The target was an acyl carrier protein from Actinomycetes, or possibly one domain of it.

Target sequence: MTTQPTDLDTLEKLVIQQIEEETGHQNVTLAGKLNELDMDSLTFSEVLMNLERQLGVGLDLVETFEINRDTSVADLLRAISAEL

Starting antibody Fv, numbered sequentially along each chain: VH: QVQLVQSGAEVKKPGASVKVSCKASGYTFTLSSLHWVRQAPGQGLEWMGTIDDLIDTTNYAQKFQGRVSMTRDTSTSTVYMELSSLRYEDTAVYYCARISYTLRLFGGESSRVIFTYWGQGTLVTVSS VL: QSVLTQPASVSGSPGQSITISCTGTSSDIGNDKYISWYQQHPGKAPKLMIYEVSKRASGVSSRFSGSKSGNTASLTISGLQAEDEADYYCFSRDHNSYAVFGGGTKLTVL

This is the structural model for those sequences.
Amino acid sequence: MTTQPTDLDTLEKLVIQQIEEETGHQNVTLAGKLNELDMDSLTFSEVLMNLERQLGVGLDLVETFEINRDTSVADLLRAISAEL
Amino acid sequence: QVQLVQSGAEVKKPGASVKVSCKASGYTFTLSSLHWVRQAPGQGLEWMGTIDDLIDTTNYAQKFQGRVSMTRDTSTSTVYMELSSLRYEDTAVYYCARISYTLRLFGGESSRVIFTYWGQGTLVTVSS
Amino acid sequence: QSVLTQPASVSGSPGQSITISCTGTSSDIGNDKYISWYQQHPGKAPKLMIYEVSKRASGVSSRFSGSKSGNTASLTISGLQAEDEADYYCFSRDHNSYAVFGGGTKLTVL
Repeated sequence: MTTQPTDLDTLEKLVIQQIEEETGHQNVTLAGKLNELDMDSLTFSEVLMNLERQLGVGLDLVETFEINRDTSVADLLRAISAEL
Repeated sequence: QVQLVQSGAEVKKPGASVKVSCKASGYTFTLSSLHWVRQAPGQGLEWMGTIDDLIDTTNYAQKFQGRVSMTRDTSTSTVYMELSSLRYEDTAVYYCARISYTLRLFGGESSRVIFTYWGQGTLVTVSS
Repeated sequence: QSVLTQPASVSGSPGQSITISCTGTSSDIGNDKYISWYQQHPGKAPKLMIYEVSKRASGVSSRFSGSKSGNTASLTISGLQAEDEADYYCFSRDHNSYAVFGGGTKLTVL
């Protein structure tokens, strides 16, 4: 179940794509923070649900790191990658 | 267990403001939003607005825009709803309700669980 | 001003099935996947019965089911029992955090 390092670029693109789709923001970068991206709880839960569906695995980010308004896309990517 | 505890009943005069509190206890969910819903005597449920627990974004029903304000004190896990310029028709029971999202399971089962918790209600009476 | 239309009342006999409808627009119902149903007994706070159109909340009897067709959501209660007598509200929330309750339906068990 561990995603190989060569899949990290693919995971990054997928995460960014889902964030852009759900928030309507364009050109989202790894430095973007949840607050800056208007990622409220509903939107974030939709992003996670879509990622779970596409990756074919469950994500339990509540137990793996502390999510808050200052969480970056990079932090999210790291947390998701650790679950794979 | 998860509980939402609201402040006590209030009697206010027309033109005044009321501030109702809703304090959470017994849980640590991070993906959630708190909603305020009121119910006038003998009437149905009326959604007033929401404040998001993750980024504090507020959204108010158009009917209350300009009269309602929702704020959160994270240190006490308490949300406040303030309604200004009170009228007689604002007499109602005011409920807070929290919608929480949890991703609970590995392995392909349902990945999202939605919990809705309601406060006990706060009667606000607008009377001269 | 968004409106979700429910019948004011419905009734059924013990053991029968009844359906409560909730009709809105495509933005209220048709495209929204966050449709839920609440039960409220007199003097009590509402209780979540159905969320995401058709999923039962924890501890809710399988006699309760939800569905959606076009711009109409439906709550079906089978095997009607006396304790099902209550007010029932549909609730719709879209991605933009806009939300609205239906007017409510009083269910009487005769």

All structures here were modelled, and every effect on binding is a prediction drawn from them rather than a measurement.

The heavy-chain I55Y variant was predicted to be less able to bind than the starting design. In CDR-H2, I55 had rested against target N35, the D38–D40 loop stretch and R69. Tyrosine kept the backbone hydrogen bond to R69 and added one to the M39 backbone, but shifted from D38 and D40 toward L34, I67 and N68. Heavy-chain D56 also lost its salt bridge to target R69, so the ring may have been too bulky to preserve the local fit.

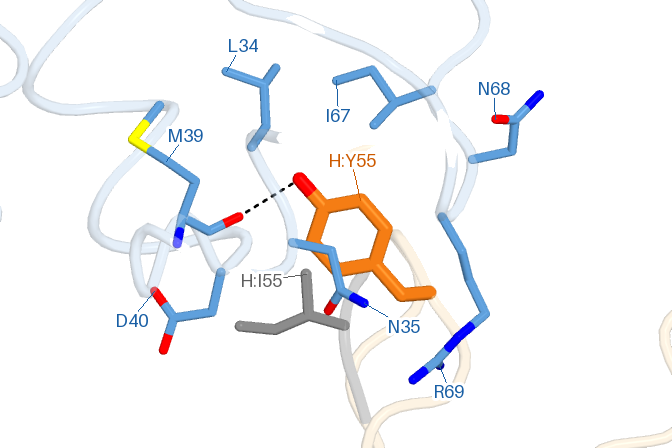
Heavy-chain I55Y near target N35, M39, D40 and R69, with the old side chain gray, the new one orange and target residues blue. Dashes in these pictures mark polar contacts in a single prediction; the text follows the consensus of the predictions, so the two can differ.

With heavy-chain L54F, the binder appeared in the model to bind less tightly than the starting design. This CDR-H2 leucine had nestled among target L34, F44, I67 and N68, a largely hydrophobic patch. Phenylalanine kept F44 and I67 but traded L34 and N68 for S41, suggesting that a rigid ring could not settle where leucine had.

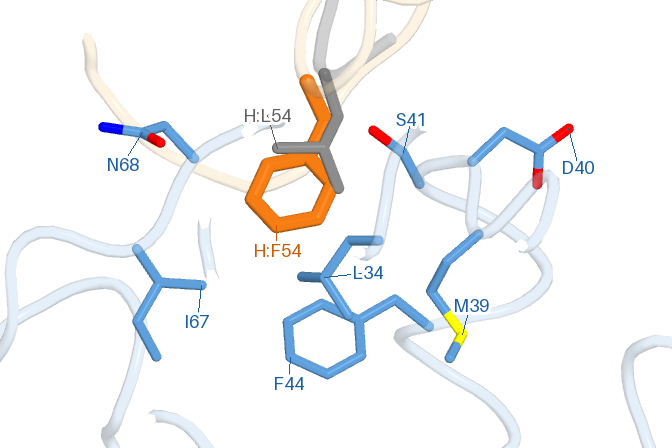
Heavy-chain L54F among target L34, S41, F44, I67 and N68.

Heavy-chain Y101S was computed to be highly unfavorable for binding. The CDR-H3 tyrosine had lain across S41, L42 and S45 on a target helix, whereas serine only grazed S45. New contacts from heavy-chain L105 to target V57 and G58 did not make up for what was probably the loss of the ring's broad surface.

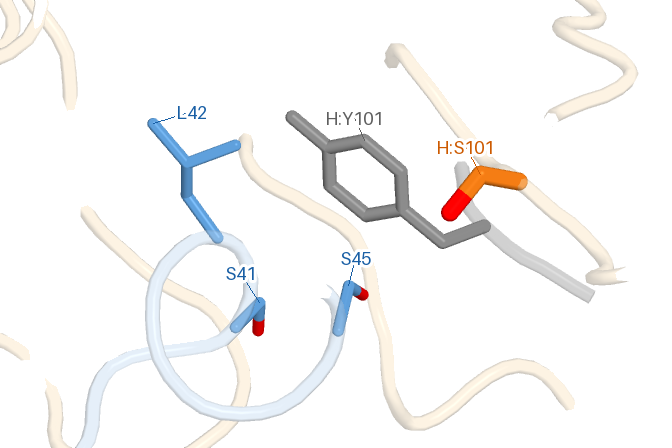
Heavy-chain Y101S beside target S41, L42 and S45.

Adding heavy-chain D52S + light-chain S97M was expected to make binding much weaker. In CDR-H2, D52 had hydrogen-bonded to both the side chain and backbone of target S41, despite lying near the like-charged D40. In CDR-L3, S97 had only brushed target D40. The variant could not be placed reliably on the target. Losing the aspartate's hydrogen bonds was a plausible cause, but the two edits were not separated.

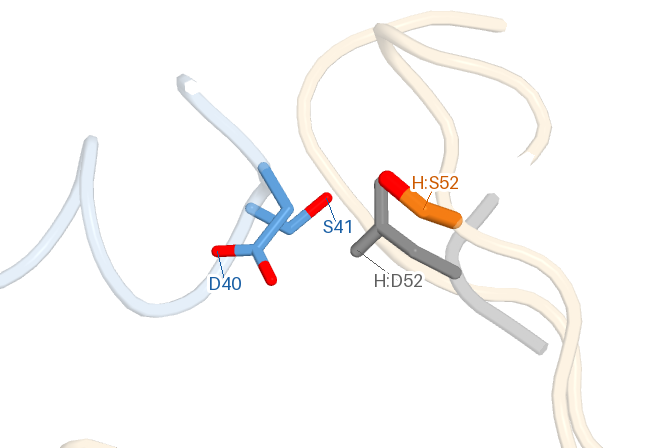
Heavy-chain D52S next to target D40 and S41.

The heavy-chain L31I + S110A variant was predicted to bind better than the starting design. In CDR-H1, isoleucine touched target S41 and F44 just as leucine had. In CDR-H3, S110 had made no lasting contact, while alanine sat against target E52 and R53, perhaps because a methyl group suited the aliphatic stems of those charged side chains. Both edits were carried forward as the best design so far.

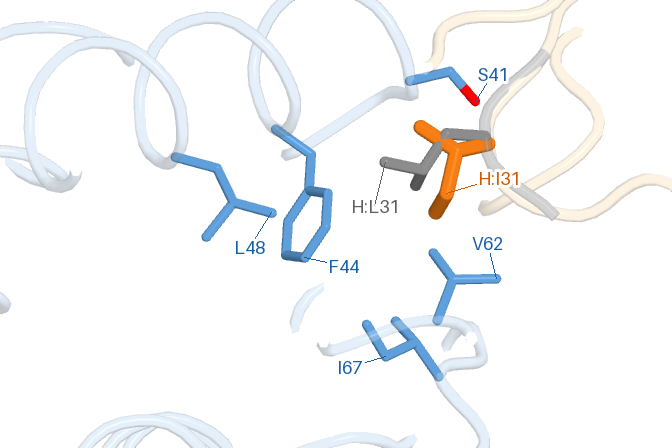
Heavy-chain L31I near target S41, F44 and L48.

With light-chain N96S, the modelled binder appeared to bind about as tightly as the best design so far. Neither asparagine nor serine at this CDR-L3 position made sustained contact with the target, which fitted the lack of effect. The edit was not kept.

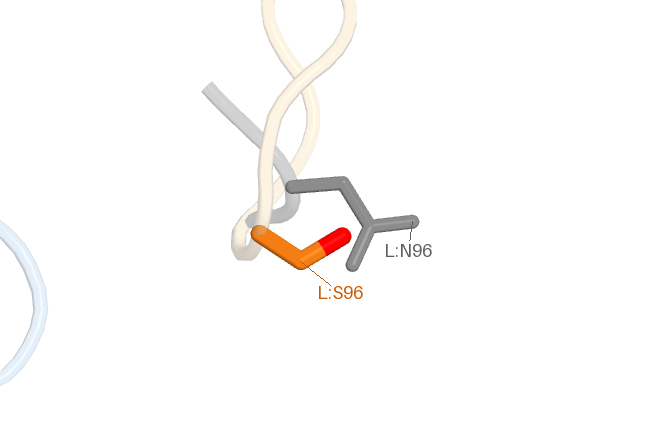
Light-chain N96S, with no target residue close enough to be drawn.

Heavy-chain I55M was predicted to be strongly unfavorable. Methionine still reached target L34, N35, M39 and D40, but lost D38 and R69, including the backbone hydrogen bond to R69. Its neighbor, heavy-chain L54, also came off target L34. Since tyrosine had fared poorly here too, isoleucine's compact, branched shape seemed to matter more than hydrophobicity alone.

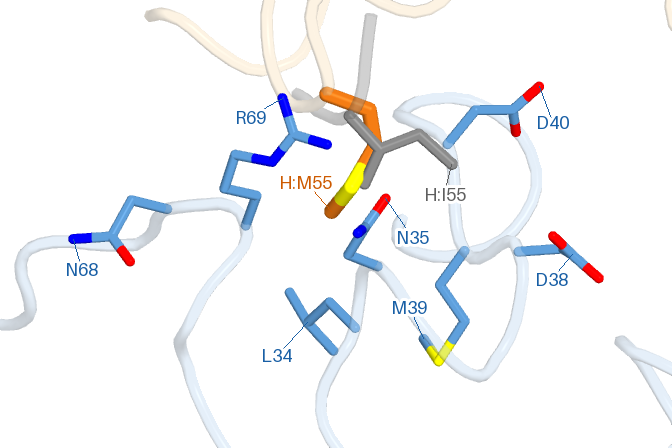
Heavy-chain I55M among target L34, N35, D38, M39, D40 and R69.

Adding heavy-chain L54F + S111P was expected to weaken binding greatly. L54 had occupied the patch around target L34 and F44, while S111 in CDR-H3 had only skimmed target M49. No dependable bound arrangement emerged for the variant. L54F had already been unfavorable in the starting design, and proline may have added harm by restricting the loop backbone, though it was not tested alone.

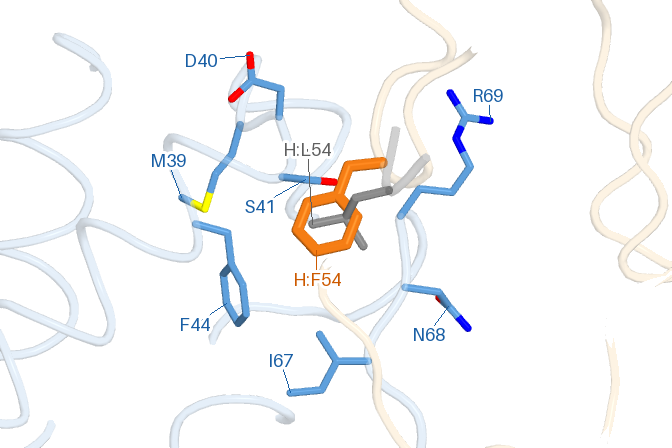
Heavy-chain L54F near target S41, F44, I67 and N68.

The heavy-chain L54I variant was computed to be less able to bind than the best design so far. Isoleucine retained target F44, I67 and N68 and gained a backbone-to-backbone hydrogen bond with R69. Like phenylalanine, however, it gave up L34 and picked up S41. That shared shift suggested that leucine's shape let it reach across the hydrophobic patch in a way neither substitute could.

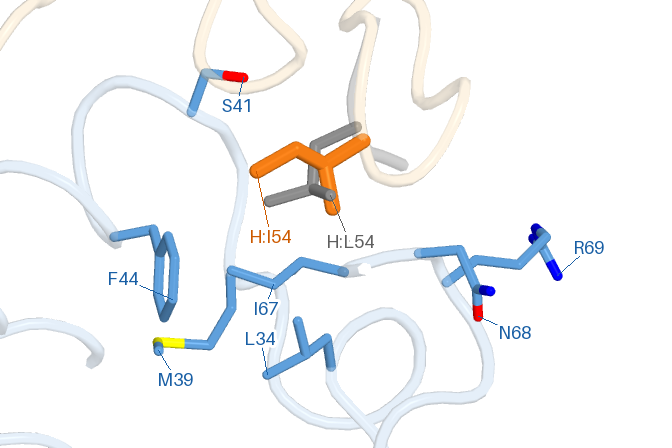
Heavy-chain L54I among target L34, S41, F44, I67 and R69.

With heavy-chain I31L, the binder was predicted to bind about as tightly as the best design so far. The restored leucine kept target S41 and F44 and also reached V62, while heavy-chain L103 gained target E52. This reversion left S110A as the only difference from the start, so the alanine probably accounted for most of the earlier gain. I31 stayed in place.

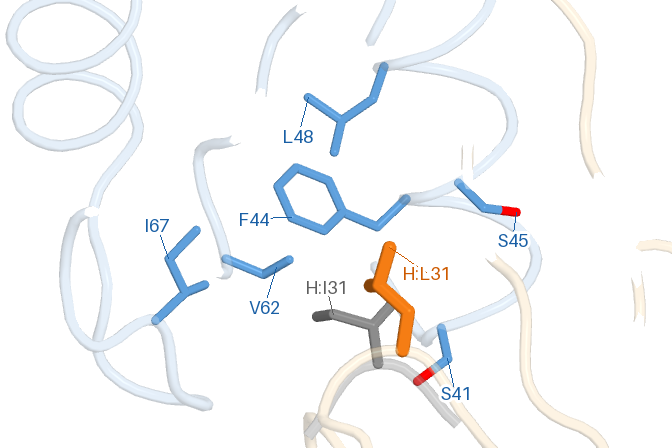
Heavy-chain I31L near target S41, F44 and V62.

Light-chain R93L was roughly neutral for predicted binding. Arginine and leucine both leaned on target L42 from CDR-L3, so a nonpolar surface seemed sufficient there. Heavy-chain R112 lost a salt bridge to target E46 while light-chain H95 gained a hydrogen bond to it, changes that may have offset each other. The edit was not carried forward.

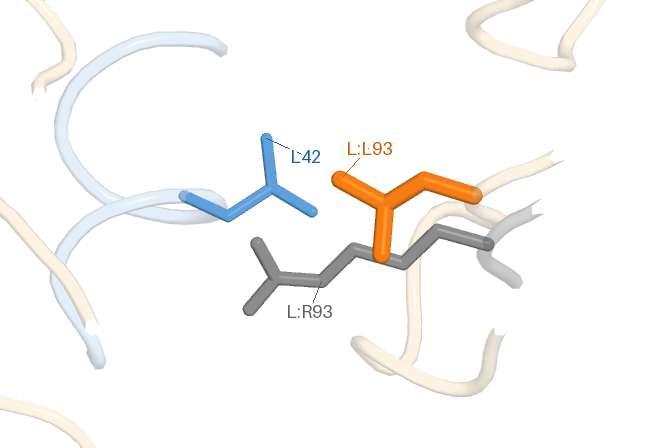
Light-chain R93L beside target L42.

Adding heavy-chain S32R was expected to make binding far weaker. This CDR-H1 serine had made a backbone hydrogen bond with target S41, and the arginine variant gave no trustworthy model of the complex. Because heavy-chain I31, D52 and Y101 also converged on target S41, there may have been no room for a long, charged side chain.

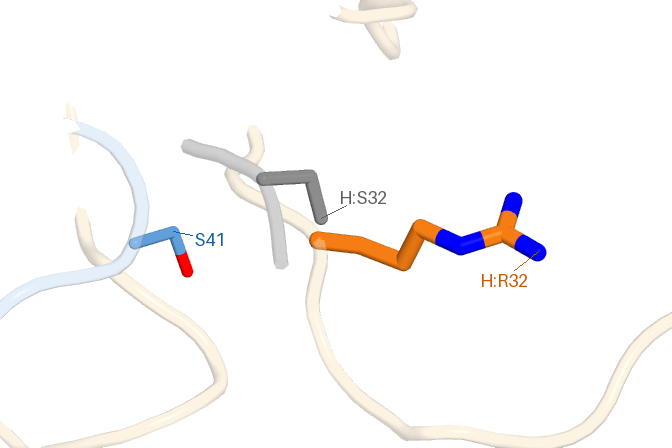
Heavy-chain S32R next to target S41.

The heavy-chain Y101K variant was predicted to be much less able to bind. Where tyrosine had covered target S41, L42 and S45, the lysine variant had no well-defined position on the target. Together with the serine result, this suggested that the uncharged helix surface needed a broad ring, which neither a small polar group nor a flexible charged chain supplied.

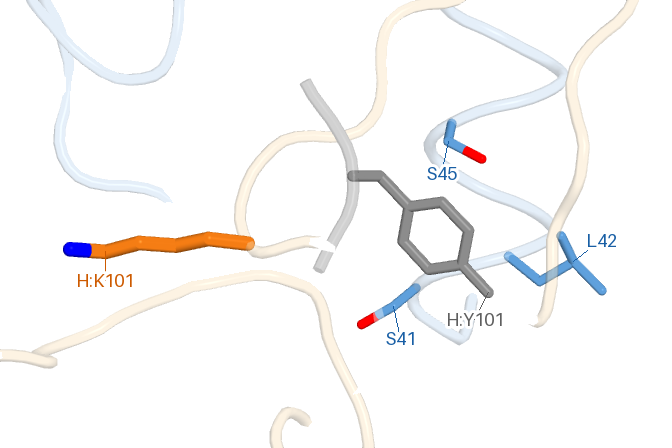
Heavy-chain Y101K laid onto the earlier design's pose, by target S41, L42 and S45.

With heavy-chain L103I, the modelled binder appeared to bind more tightly than the best design so far. This CDR-H3 leucine had touched target L48 and M49, and isoleucine kept both while adding E52. Heavy-chain A110 gained a backbone hydrogen bond to target R53 and heavy-chain L54 one to target R69, although heavy-chain R112 left target M49. Branching nearer the backbone may have seated the loop better against the helix. The edit was kept, making this the best design so far.

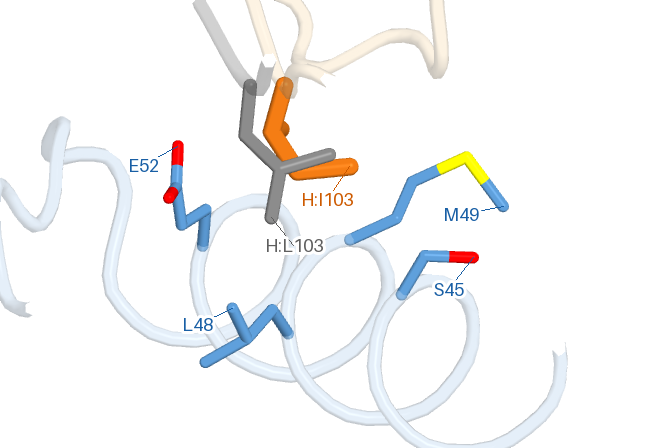
Heavy-chain L103I against target L48, M49 and E52.

Heavy-chain D52S + Y101L was computed to be very unfavorable for binding. The pair replaced both the aspartate that hydrogen-bonded to target S41 and the ring that covered S41, L42 and S45, and the variant's placement was too uncertain to read new contacts. Either edit could have been responsible, though the result agreed with the other replacements of heavy-chain Y101.

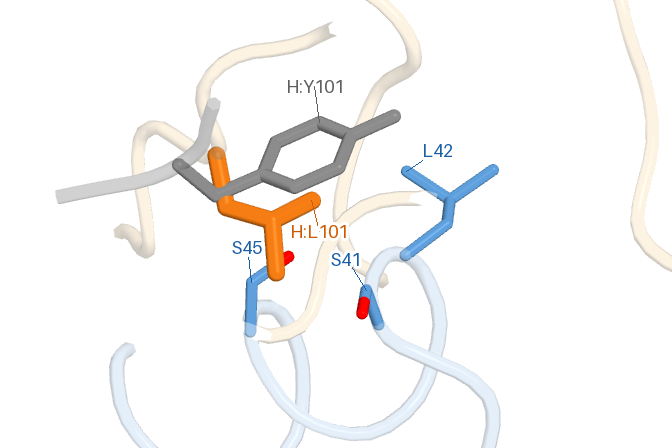
Heavy-chain Y101L laid onto the earlier design's pose, by target S41, L42 and S45.

Adding heavy-chain S111R + R112S was expected to make binding much weaker. In CDR-H3, R112 had formed a hydrogen bond with target S45 and a salt bridge with E46, and serine made neither. The new R111 lay against target M49, which S111 had only brushed, without taking over those polar contacts. Heavy-chain I103 and A110 both lost contact with target E52, and heavy-chain L54 lost its bond to target R69. The arginine's exact position therefore seemed important, although the edits were not tested separately.

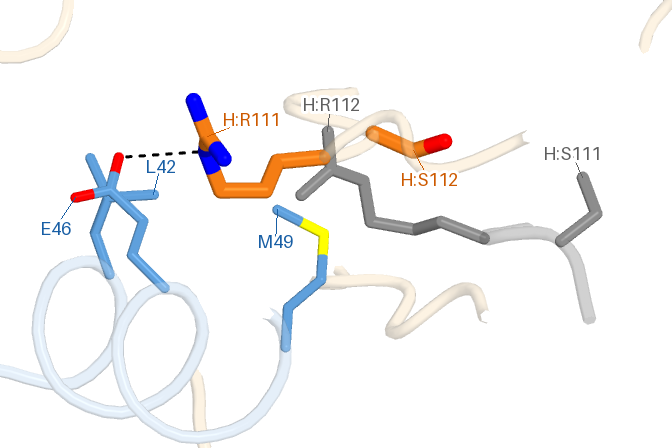
Heavy-chain S111R + R112S near target L42, E46 and M49, with the old binder laid onto the new pose.

The best design overall carried heavy-chain L31I + L103I + S110A. It was predicted to bind better than the start, and its interface was modelled with confidence.

Final sequence: VH: QVQLVQSGAEVKKPGASVKVSCKASGYTFTISSLHWVRQAPGQGLEWMGTIDDLIDTTNYAQKFQGRVSMTRDTSTSTVYMELSSLRYEDTAVYYCARISYTIRLFGGEASRVIFTYWGQGTLVTVSS VL: QSVLTQPASVSGSPGQSITISCTGTSSDIGNDKYISWYQQHPGKAPKLMIYEVSKRASGVSSRFSGSKSGNTASLTISGLQAEDEADYYCFSRDHNSYAVFGGGTKLTVL

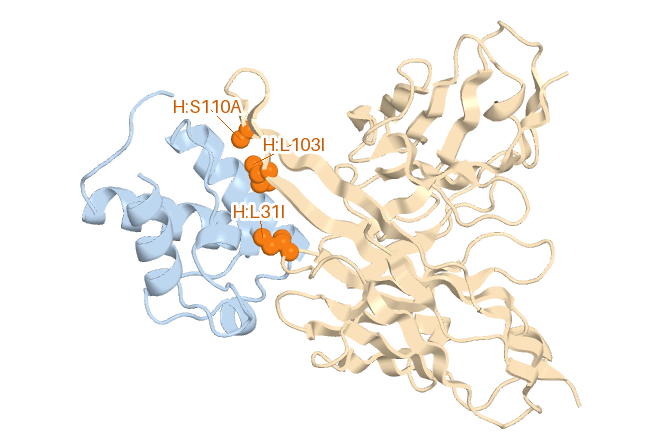
The whole final complex, with the target pale blue, the binder pale orange and side chains that differ from the start as orange spheres.

The predictions favored a binder that closely surrounded target S41, with an aromatic ring at heavy-chain 101 and a small residue at heavy-chain 32. Heavy-chain D52 supplied hydrogen bonds there and seemed worth keeping despite the nearby target D40, though it was only ever replaced alongside another edit. The neighboring patch called for particular aliphatic shapes: leucine at heavy-chain 54 for target L34, F44 and I67, and isoleucine at heavy-chain 55 for target D38–D40 and R69, the latter also paired with heavy-chain D56.

The predicted gains came along the target helix from L48 to R53, which favored isoleucine at heavy-chain 103 and probably alanine at heavy-chain 110. Arginine at heavy-chain 112 appeared well placed for target S45 and E46, with light-chain K33 also pairing with E46 and light-chain Y34 covering L42. Heavy-chain 31 and light-chain 93 and 96 tolerated the replacements tried. The predictions argued against bulkier or reshaped side chains at heavy-chain 54 and 55, long charged residues beside target S41, removing the ring at heavy-chain 101, and moving the arginine from heavy-chain 112 to 111.